Engineer: Which surface of the target does this minibinder cover?

Analyst: It covers a sheet of strands, a neighbouring helix and nearby loops on a DUF1795 domain-containing protein from Streptomyces. All structures and changes in binding here come from computation, not measurement.

Engineer: The target sequence is: MPAVDWVETTDPPSGITAELPGKATVRKATVSIEGENVDARMYIADTRDGAAGFAVHDMPGDRYPLEDNLQRVLESYMQNTAEPLTSSNVQKVTFDGRPALDARLTSETGVETLVGFIRLIGDDKHLVQALVLGPEANEKALKTMHERLLAGLRIP

The starting binder is: DEEEEEEEEEEEEIEIEVIERMIELLRELAQMLEEDEDGRPNPNNFAMVFTRRTRKRLIRRLRAAAGGNPELIEKLEEVEELEEEIERRDER

Structure prediction before any mutation:
């Protein structure tokens, strides 16, 4: 299978940088977290195996436990899609001296099962999420994609 | 030019019931978005943005697999209309 070109993408306000498997689509949003409006910037690339991206939230990454942030992702997904999203293999890890949380994600829609891999990373001024998501049949490729995304992720 | 990734996965056989279930899911989502427009928590959550892309990708695959089957094409047109409506609501 031919390799897709991975492209460096930087979030200019934070300097946080990652390589993505294609040119990123950029989405800026305001996200409500525990009643506070938090600005976020999201960088997403599409591939034939699924999508990969990272998001930078302008809030202290230790404001809330990372497990609470993961739960919020799951609950918000269900509330906005009417589809369950569950986690498994939840592991506390360290990313370049920062607290981080890994999880495998599954969404069973009755039409197709989706799988994903997420890492949440707490930084002094940012909460960072690195996510891949796609069809279950592509899980091995998605896991490799996520590992490569994490390997190229830099938080100044 | 052509990004034909060589080896396609096994050809999917489409059952009409799969497409009908997708229609049901999309109708439910559209109703939720209409009812909760002002109160929906974190409508721009990062994982949700991925879901929109994954859904569009699935619709493309189903369209390709339907070929020239007119019953499947007609139902997929409904799927596509619903997805476009959902996208418009999500991009407010």
């Amino acid at each position: 299978m031919p390799a897709v070109d991975w492209v460096e993408t930087t979030d200019p306000p934070s300097g946080i940088t990652a390589e993505l498997p294609g040119k990123a689509t950029v989405r800026k949003a305001t996200v409500s977290i525990e009643g506070e409006n938090v600005d976020a910037r999201m960088y997403i690339a599409d591939t034939r195996d699924g999508a990969a991206g990272f998001a930078v939230h302008d809030m202290p990454g230790d404001r809330y436990p990372l497990e609470d942030n993961l739960q919020r992702v799951l609950e918000s997904y269900m509330q906005n899609t009417a589809e369950p999203l569950t986690s498994s293999n939840v592991q506390k890890v360290t990313f370049d001296g920062r607290p981080a949380l890994d999880a495998r994600l599954t969404s069973e829609t009755g039409v197709e099962t989706l799988v994903g891999f997420i890492r949440l990373i707490g930084d002094d001024k940012h909460l960072v999420q690195a996510l891949v998501l796609g069809p279950e049949a592509n899980e091995k490729a998605l896991k490799t994609m996520h590992e490569r995304l994490l390997a190229g992720l830099r938080i100044p | 030019d052509e990004e034909e990734e060589e080896e396609e996965e096994e050809e999917e056989e489409i059952e009409i019931e799969v497409i009908e279930r997708m229609i049901e899911l999309l109708r439910e989502l559209a109703q939720m978005l209409e009812e909760d427009e002002d109160g929906r928590p974190n409508p721009n959550n990062f994982a949700m943005v991925f879901t929109r892309r994954t859904r569009k990708r699935l619709i493309r695959r189903l369209r390709a697999a339907a070929g020239g089957n007119p019953e499947l094409i007609e139902k997929l047109e409904e799927v596509e209309e619903l997805e476009e409506e959902i996208e418009r609501r999500d991009e407010r």

Each step builds on the running best. What does N45H/F46W/R53Y do?

Analyst: It is expected to hurt. Originally, binder N45 touches target S76, F46 lies among target M42, I44 and L131, and R53 forms a salt bridge with target D46. The variant cannot be placed reliably, so the cause is uncertain.

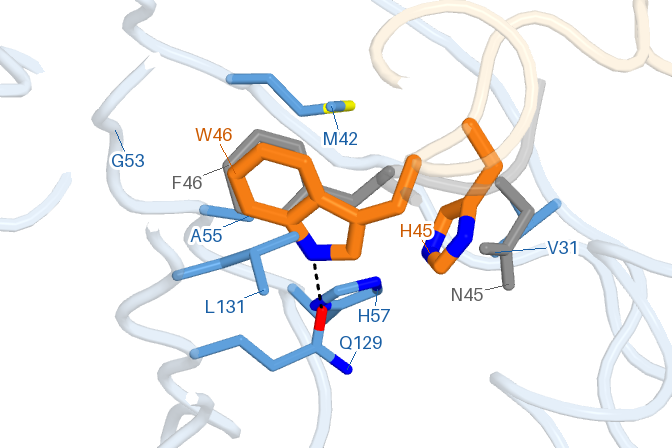
F46W and N45H near target M42, Q129 and L131, with old side chains gray, new ones orange and target residues blue. Only one of the repeated predictions is pictured each time, with dashes for its possible hydrogen bonds; some don't hold up in repeat predictions, and the text doesn't count them.

Engineer: And I14L/L25A/P41A?

Analyst: The modelled interaction gets weaker, again without a trustworthy pose. In the starting binder, L25 touches target T109, P41 meets target Q79 and N80, and I14 has no lasting partner. Smaller side chains may give up useful contact, but no single swap can be blamed.

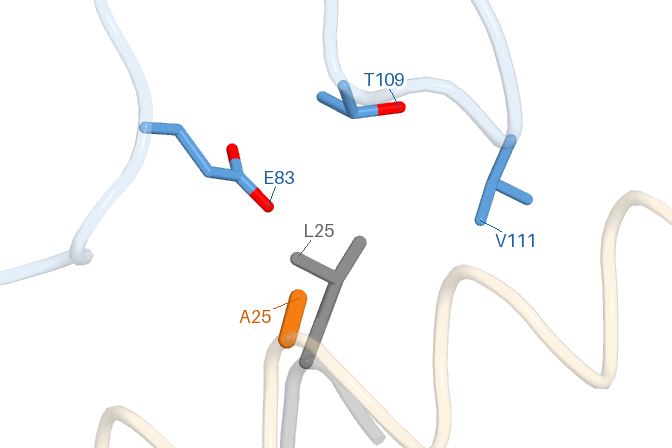
L25A, laid onto the earlier design's pose, near target E83, T109 and V111.

Engineer: What about L33Q/T51K/T54W?

Analyst: This is predicted to boost binding and becomes the running best. Binder K51 loses threonine's hydrogen bond to target Y77 but stays against that ring and forms a salt bridge with target E83. Binder W54 keeps target L114, reaches G50 and P135, and hydrogen-bonds to E112. Binder Q33 makes no regular contact. The longer side chains plausibly reach partners that threonine cannot, though their shares are unresolved.

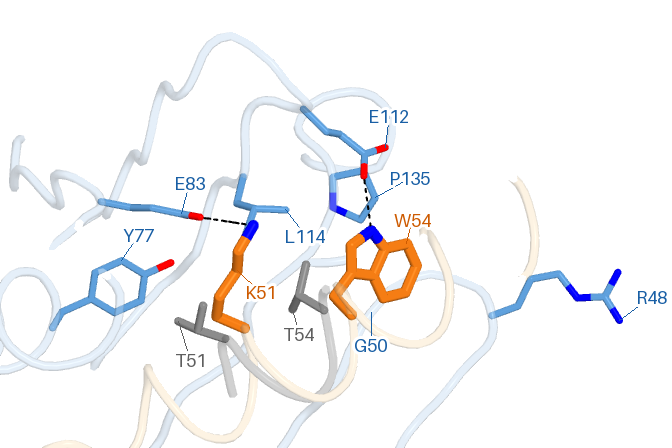
T51K and T54W with target Y77, E83, E112, L114 and P135.

Engineer: How does E28I/N44S/F46W fare?

Analyst: It is predicted to diminish binding. Binder I28 keeps target A82, and S44 gains a hydrogen bond to target S76. Binder W46 hydrogen-bonds to target Q129 but loses I44. Tryptophan may fit this site poorly, although the other swaps could contribute.

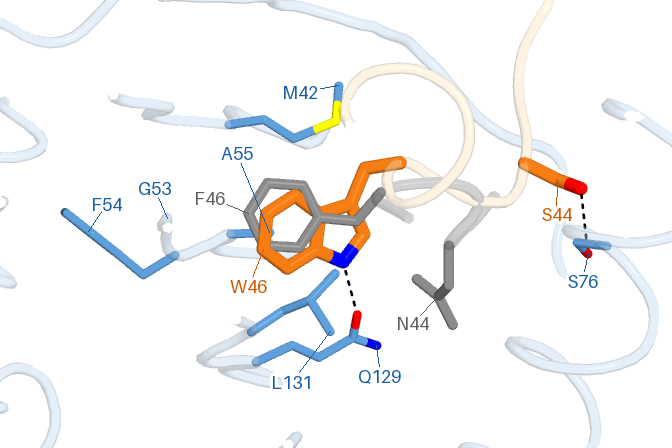
F46W and N44S with target M42, S76, Q129 and L131.

Engineer: Next is F46L alone.

Analyst: The modelled interaction gets stronger, so L46 joins the running best. It retains phenylalanine's contacts, including target M42, I44 and L131, apart from A55. With nothing added, the contacts don't explain the gain; perhaps a smaller, more flexible hydrophobic side chain settles more easily against the sheet.

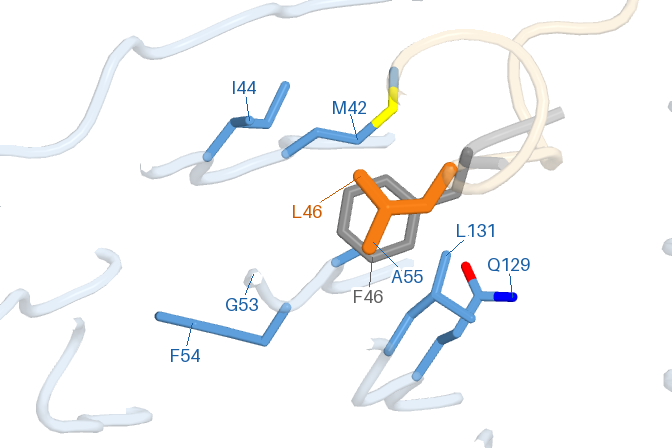
F46L with target M42, I44, A55 and L131.

Engineer: What happens with E6M/L25E/L46V?

Analyst: It is expected to hurt badly. Binder V46 keeps target M42 and L131 and touches A55, but loses I44, G53, F54 and Q129. Binder E25 puts a negative charge near target E83, where leucine sat, while M6 stays off the interface. Both poor filling and repulsion are plausible causes.

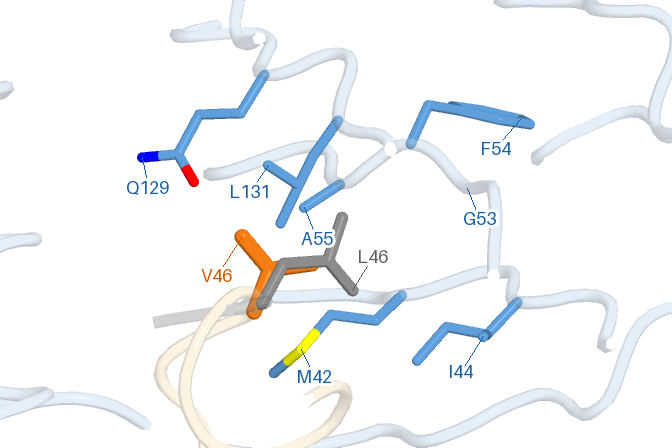
L46V with target M42, I44, F54 and L131.

Engineer: And L25I/L46R/R53H?

Analyst: The modelled interaction gets much weaker, and the binder's placement is uncertain. In the running best, L25 touches target E83, L46 fills a largely hydrophobic site, and R53 pairs with target D46. Burying arginine or losing that salt bridge could each be costly.

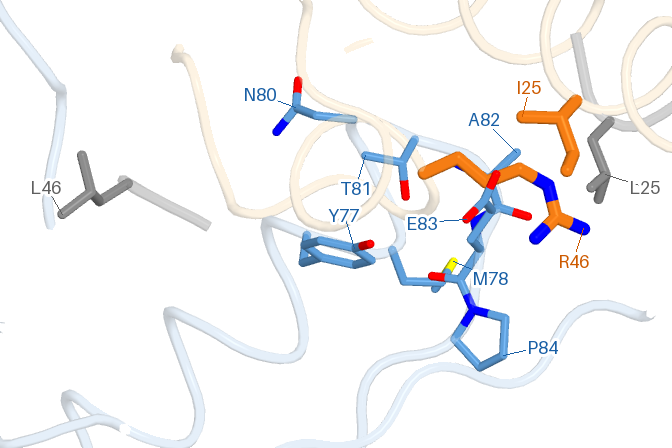
L46R and L25I, laid onto the earlier design's pose, with target Y77, T81 and E83.

Engineer: What comes of L29I/M32P/M48L?

Analyst: These swaps are expected to hurt. Binder P32 loses methionine's contacts with target Q79 and A82. Binder I29 keeps target T81 but loses N80, which binder L48 still touches. Proline lacks a backbone NH, so it may also disturb the binder's first helix.

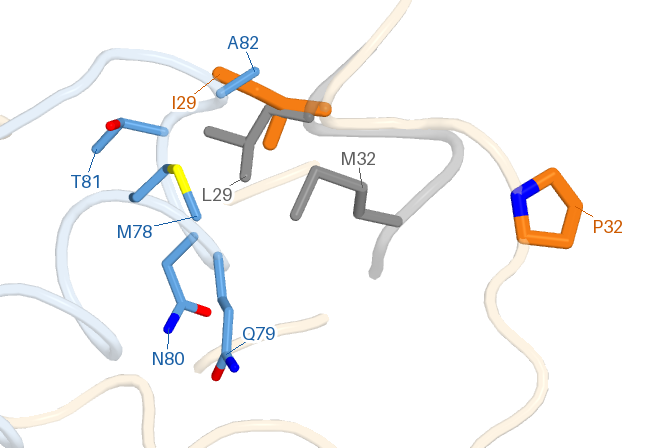
L29I and M32P with target Q79, N80, T81 and A82.

Engineer: How about N42A alone?

Analyst: Predicted binding is essentially unchanged, and the running best stays. Binder residue 42 only grazes target N80 as either asparagine or alanine, suggesting that its side chain contributes little here.

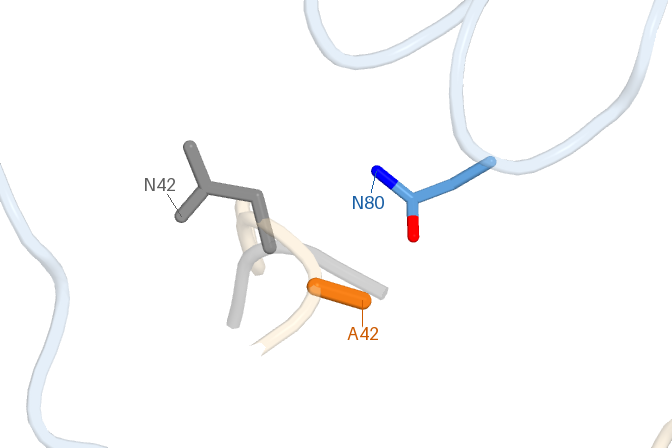
N42A beside target N80, with the old binder laid onto the new pose.

Engineer: Now E6H/A47L/V49A.

Analyst: The modelled interaction holds about level, so these are not kept. Binder L47 adds target L131 and L133 to alanine's contact with Y77. Binder A49 only brushes target R27 and I44, which valine rested against, and H6 has no partner. A gain and a loss may be cancelling.

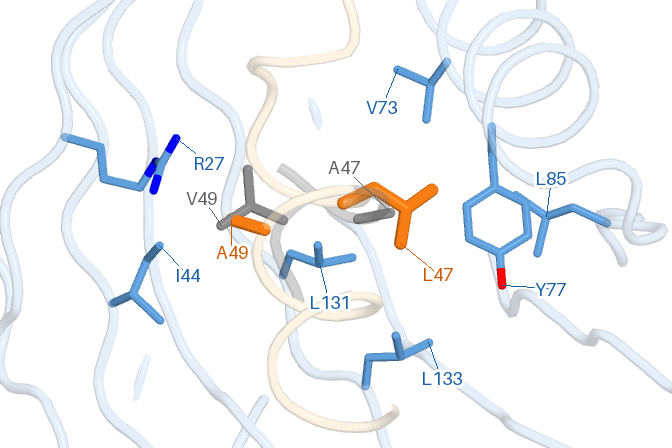
A47L and V49A with target R27, I44, Y77, L131 and L133.

Engineer: What does E7Y/R40H/F50D do?

Analyst: It is predicted to diminish binding sharply, with no dependable pose. Binder E7 and R40 have no regular partners beforehand, whereas F50 lies against target I44, A51, A52, L131 and L133. A charged aspartate on that hydrophobic patch is the likeliest problem, though it is not isolated.

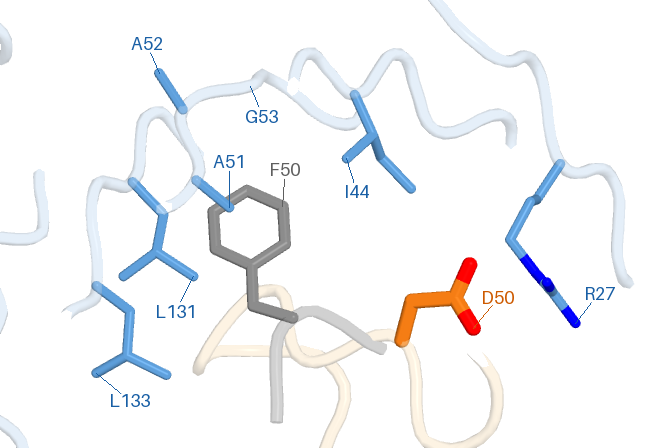
F50D, laid onto the earlier design's pose, with target I44, A51, L131 and L133.

Engineer: And D36S/P43G/A47L?

Analyst: This is expected to help, and all three swaps enter the running best. Binder L47 again links target Y77, L131 and L133, this time with V49 retained. Binder G43 gives up proline's contact with target V31 and skims N80, while S36 has no partner. Binder N44 also gains a hydrogen bond to the backbone of target T30. Better hydrophobic filling or a loop adjustment could be responsible.

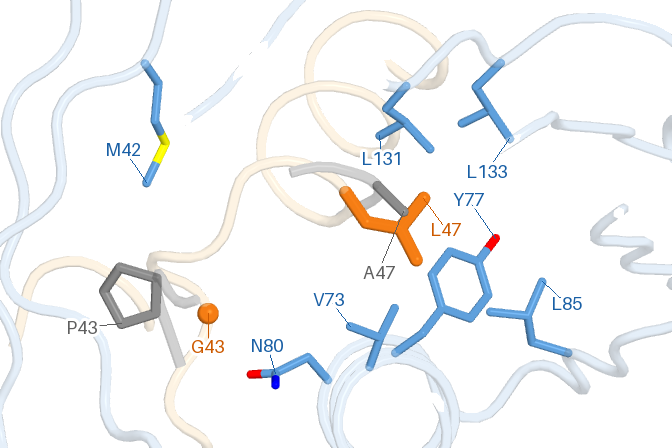
A47L and P43G with target Y77, N80, L131 and L133.

Engineer: What about P41G/N42A/N44K?

Analyst: The modelled interaction weakens. Binder G41 loses target Q79, and A42 loses a backbone hydrogen bond to target S76. Binder K44 touches target A29 instead of hydrogen-bonding to T30. N42A was neutral earlier, which points toward the other swaps, but the loop has changed since then.

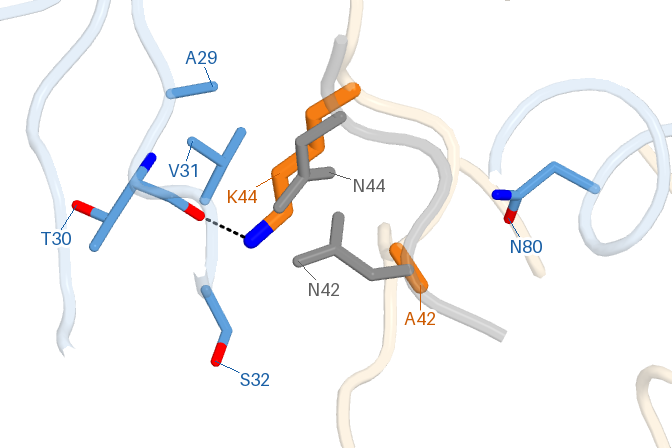
N44K and N42A with target A29, T30 and N80.

Engineer: How does G43F/F50Y/R57I turn out?

Analyst: It is expected to hurt considerably. Binder F43 gains contacts, including target V73 and S76, but Y50 shifts toward target G50 and G134, leaving I44, A52, L131 and V132. Binder I57 loses arginine's hydrogen bond to the backbone of target T47 and its contact with R48. Tyrosine's hydroxyl may suit the hydrophobic patch poorly, though the effects are entangled.

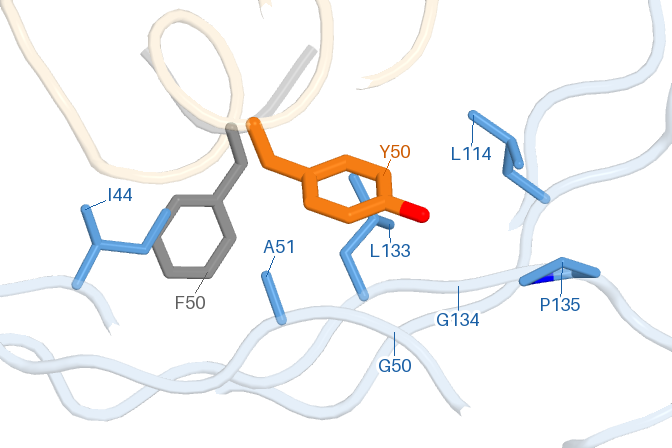
F50Y with target I44, G50, A51, L133 and G134.

Engineer: And F50A alone?

Analyst: That swap is predicted to diminish binding. Binder A50 retains only target L133 from the broad patch that phenylalanine covers. This isolates the position and suggests that the ring's hydrophobic bulk matters.

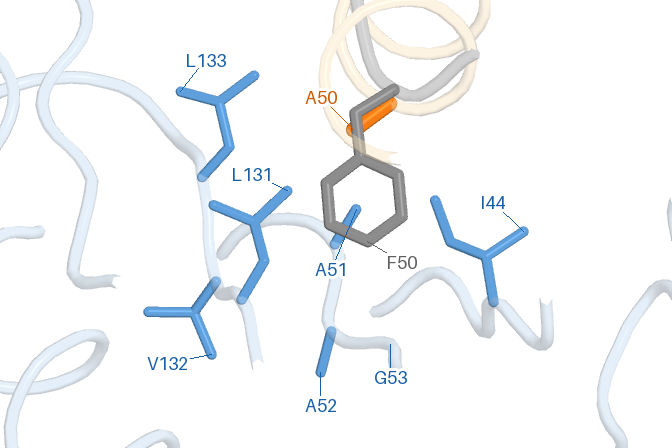
F50A with target I44, A51, A52, L131 and L133.

Engineer: What does E8L change?

Analyst: It is expected to make little difference and is not kept. Neither side chain at binder position 8 makes lasting contact with the target.

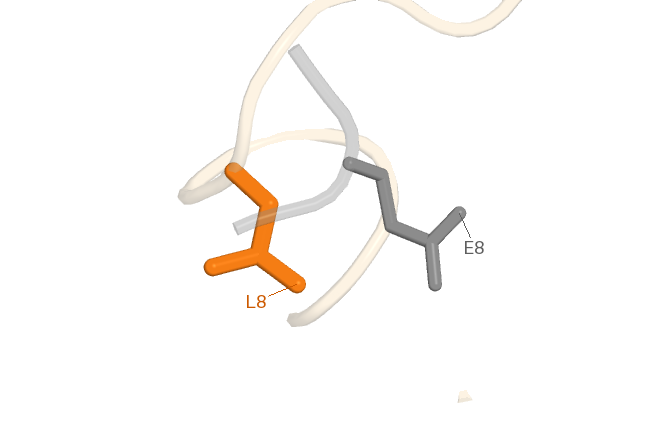
E8L, with no target residue close enough to be drawn.

Engineer: And L58F?

Analyst: The modelled interaction stays about the same, so leucine remains. Binder F58 rests against target V111 and E112, which leucine only brushes. Closer contact at this edge brings no evident predicted benefit.

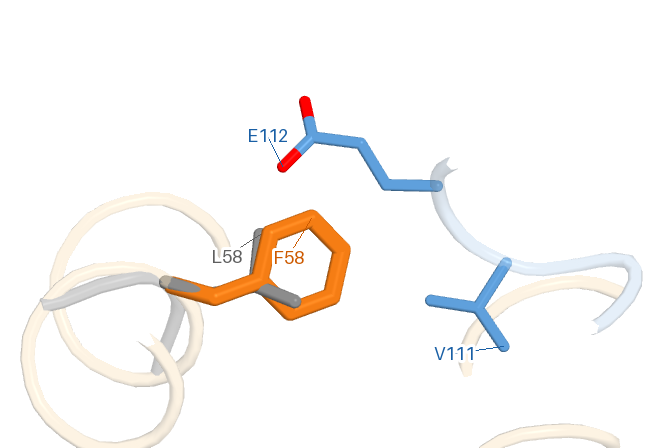
L58F with target V111 and E112.

Engineer: Which design is best overall?

Analyst: The one carrying L33Q/D36S/P43G/F46L/A47L/T51K/T54W. Its predicted binding is far stronger than the starting binder's, and its interface is modelled with confidence.

Its sequence is: DEEEEEEEEEEEEIEIEVIERMIELLRELAQMQEESEDGRPNGNNLLMVFKRRWRKRLIRRLRAAAGGNPELIEKLEEVEELEEEIERRDER

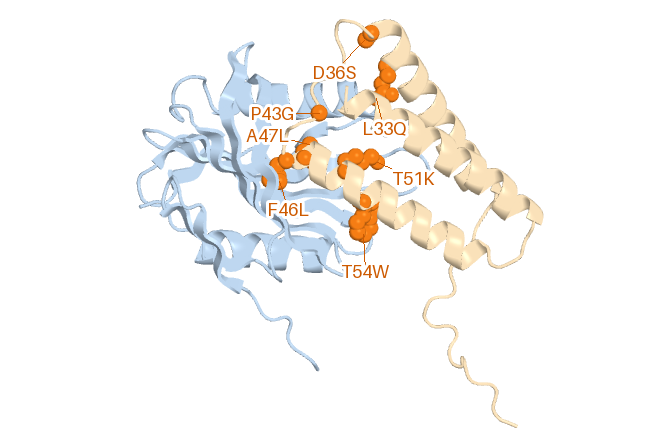
The final complex, with the target pale blue, the binder pale orange and side chains that differ from the start as orange spheres.

Engineer: What does this target want from a binder?

Analyst: The predictions favor a hydrophobic core on the binder's second helix, facing the sheet around target I44, L131 and L133. The clearest preferences are leucine over phenylalanine at binder 46 and phenylalanine over alanine at 50. With less certainty, they favor leucine at 47 and valine at 49.

Around that core, the favored binder has K51 pairing with target E83, W54 reaching L114 and E112, R53 pairing with D46, and R57 bonding to T47's backbone. Binder L25, L29 and M32 cover the region around target T81, while P41 and N44 hold the connecting loop against the target. That evidence comes from combined swaps, so it is more tentative.

The same caution applies to most things to avoid in the binder: charge at 46 or 50, tryptophan or valine at 46, tyrosine at 50, an acid facing target E83, and proline at 32. The predictions favor side chains that fit the hydrophobic patch over simply adding bulk.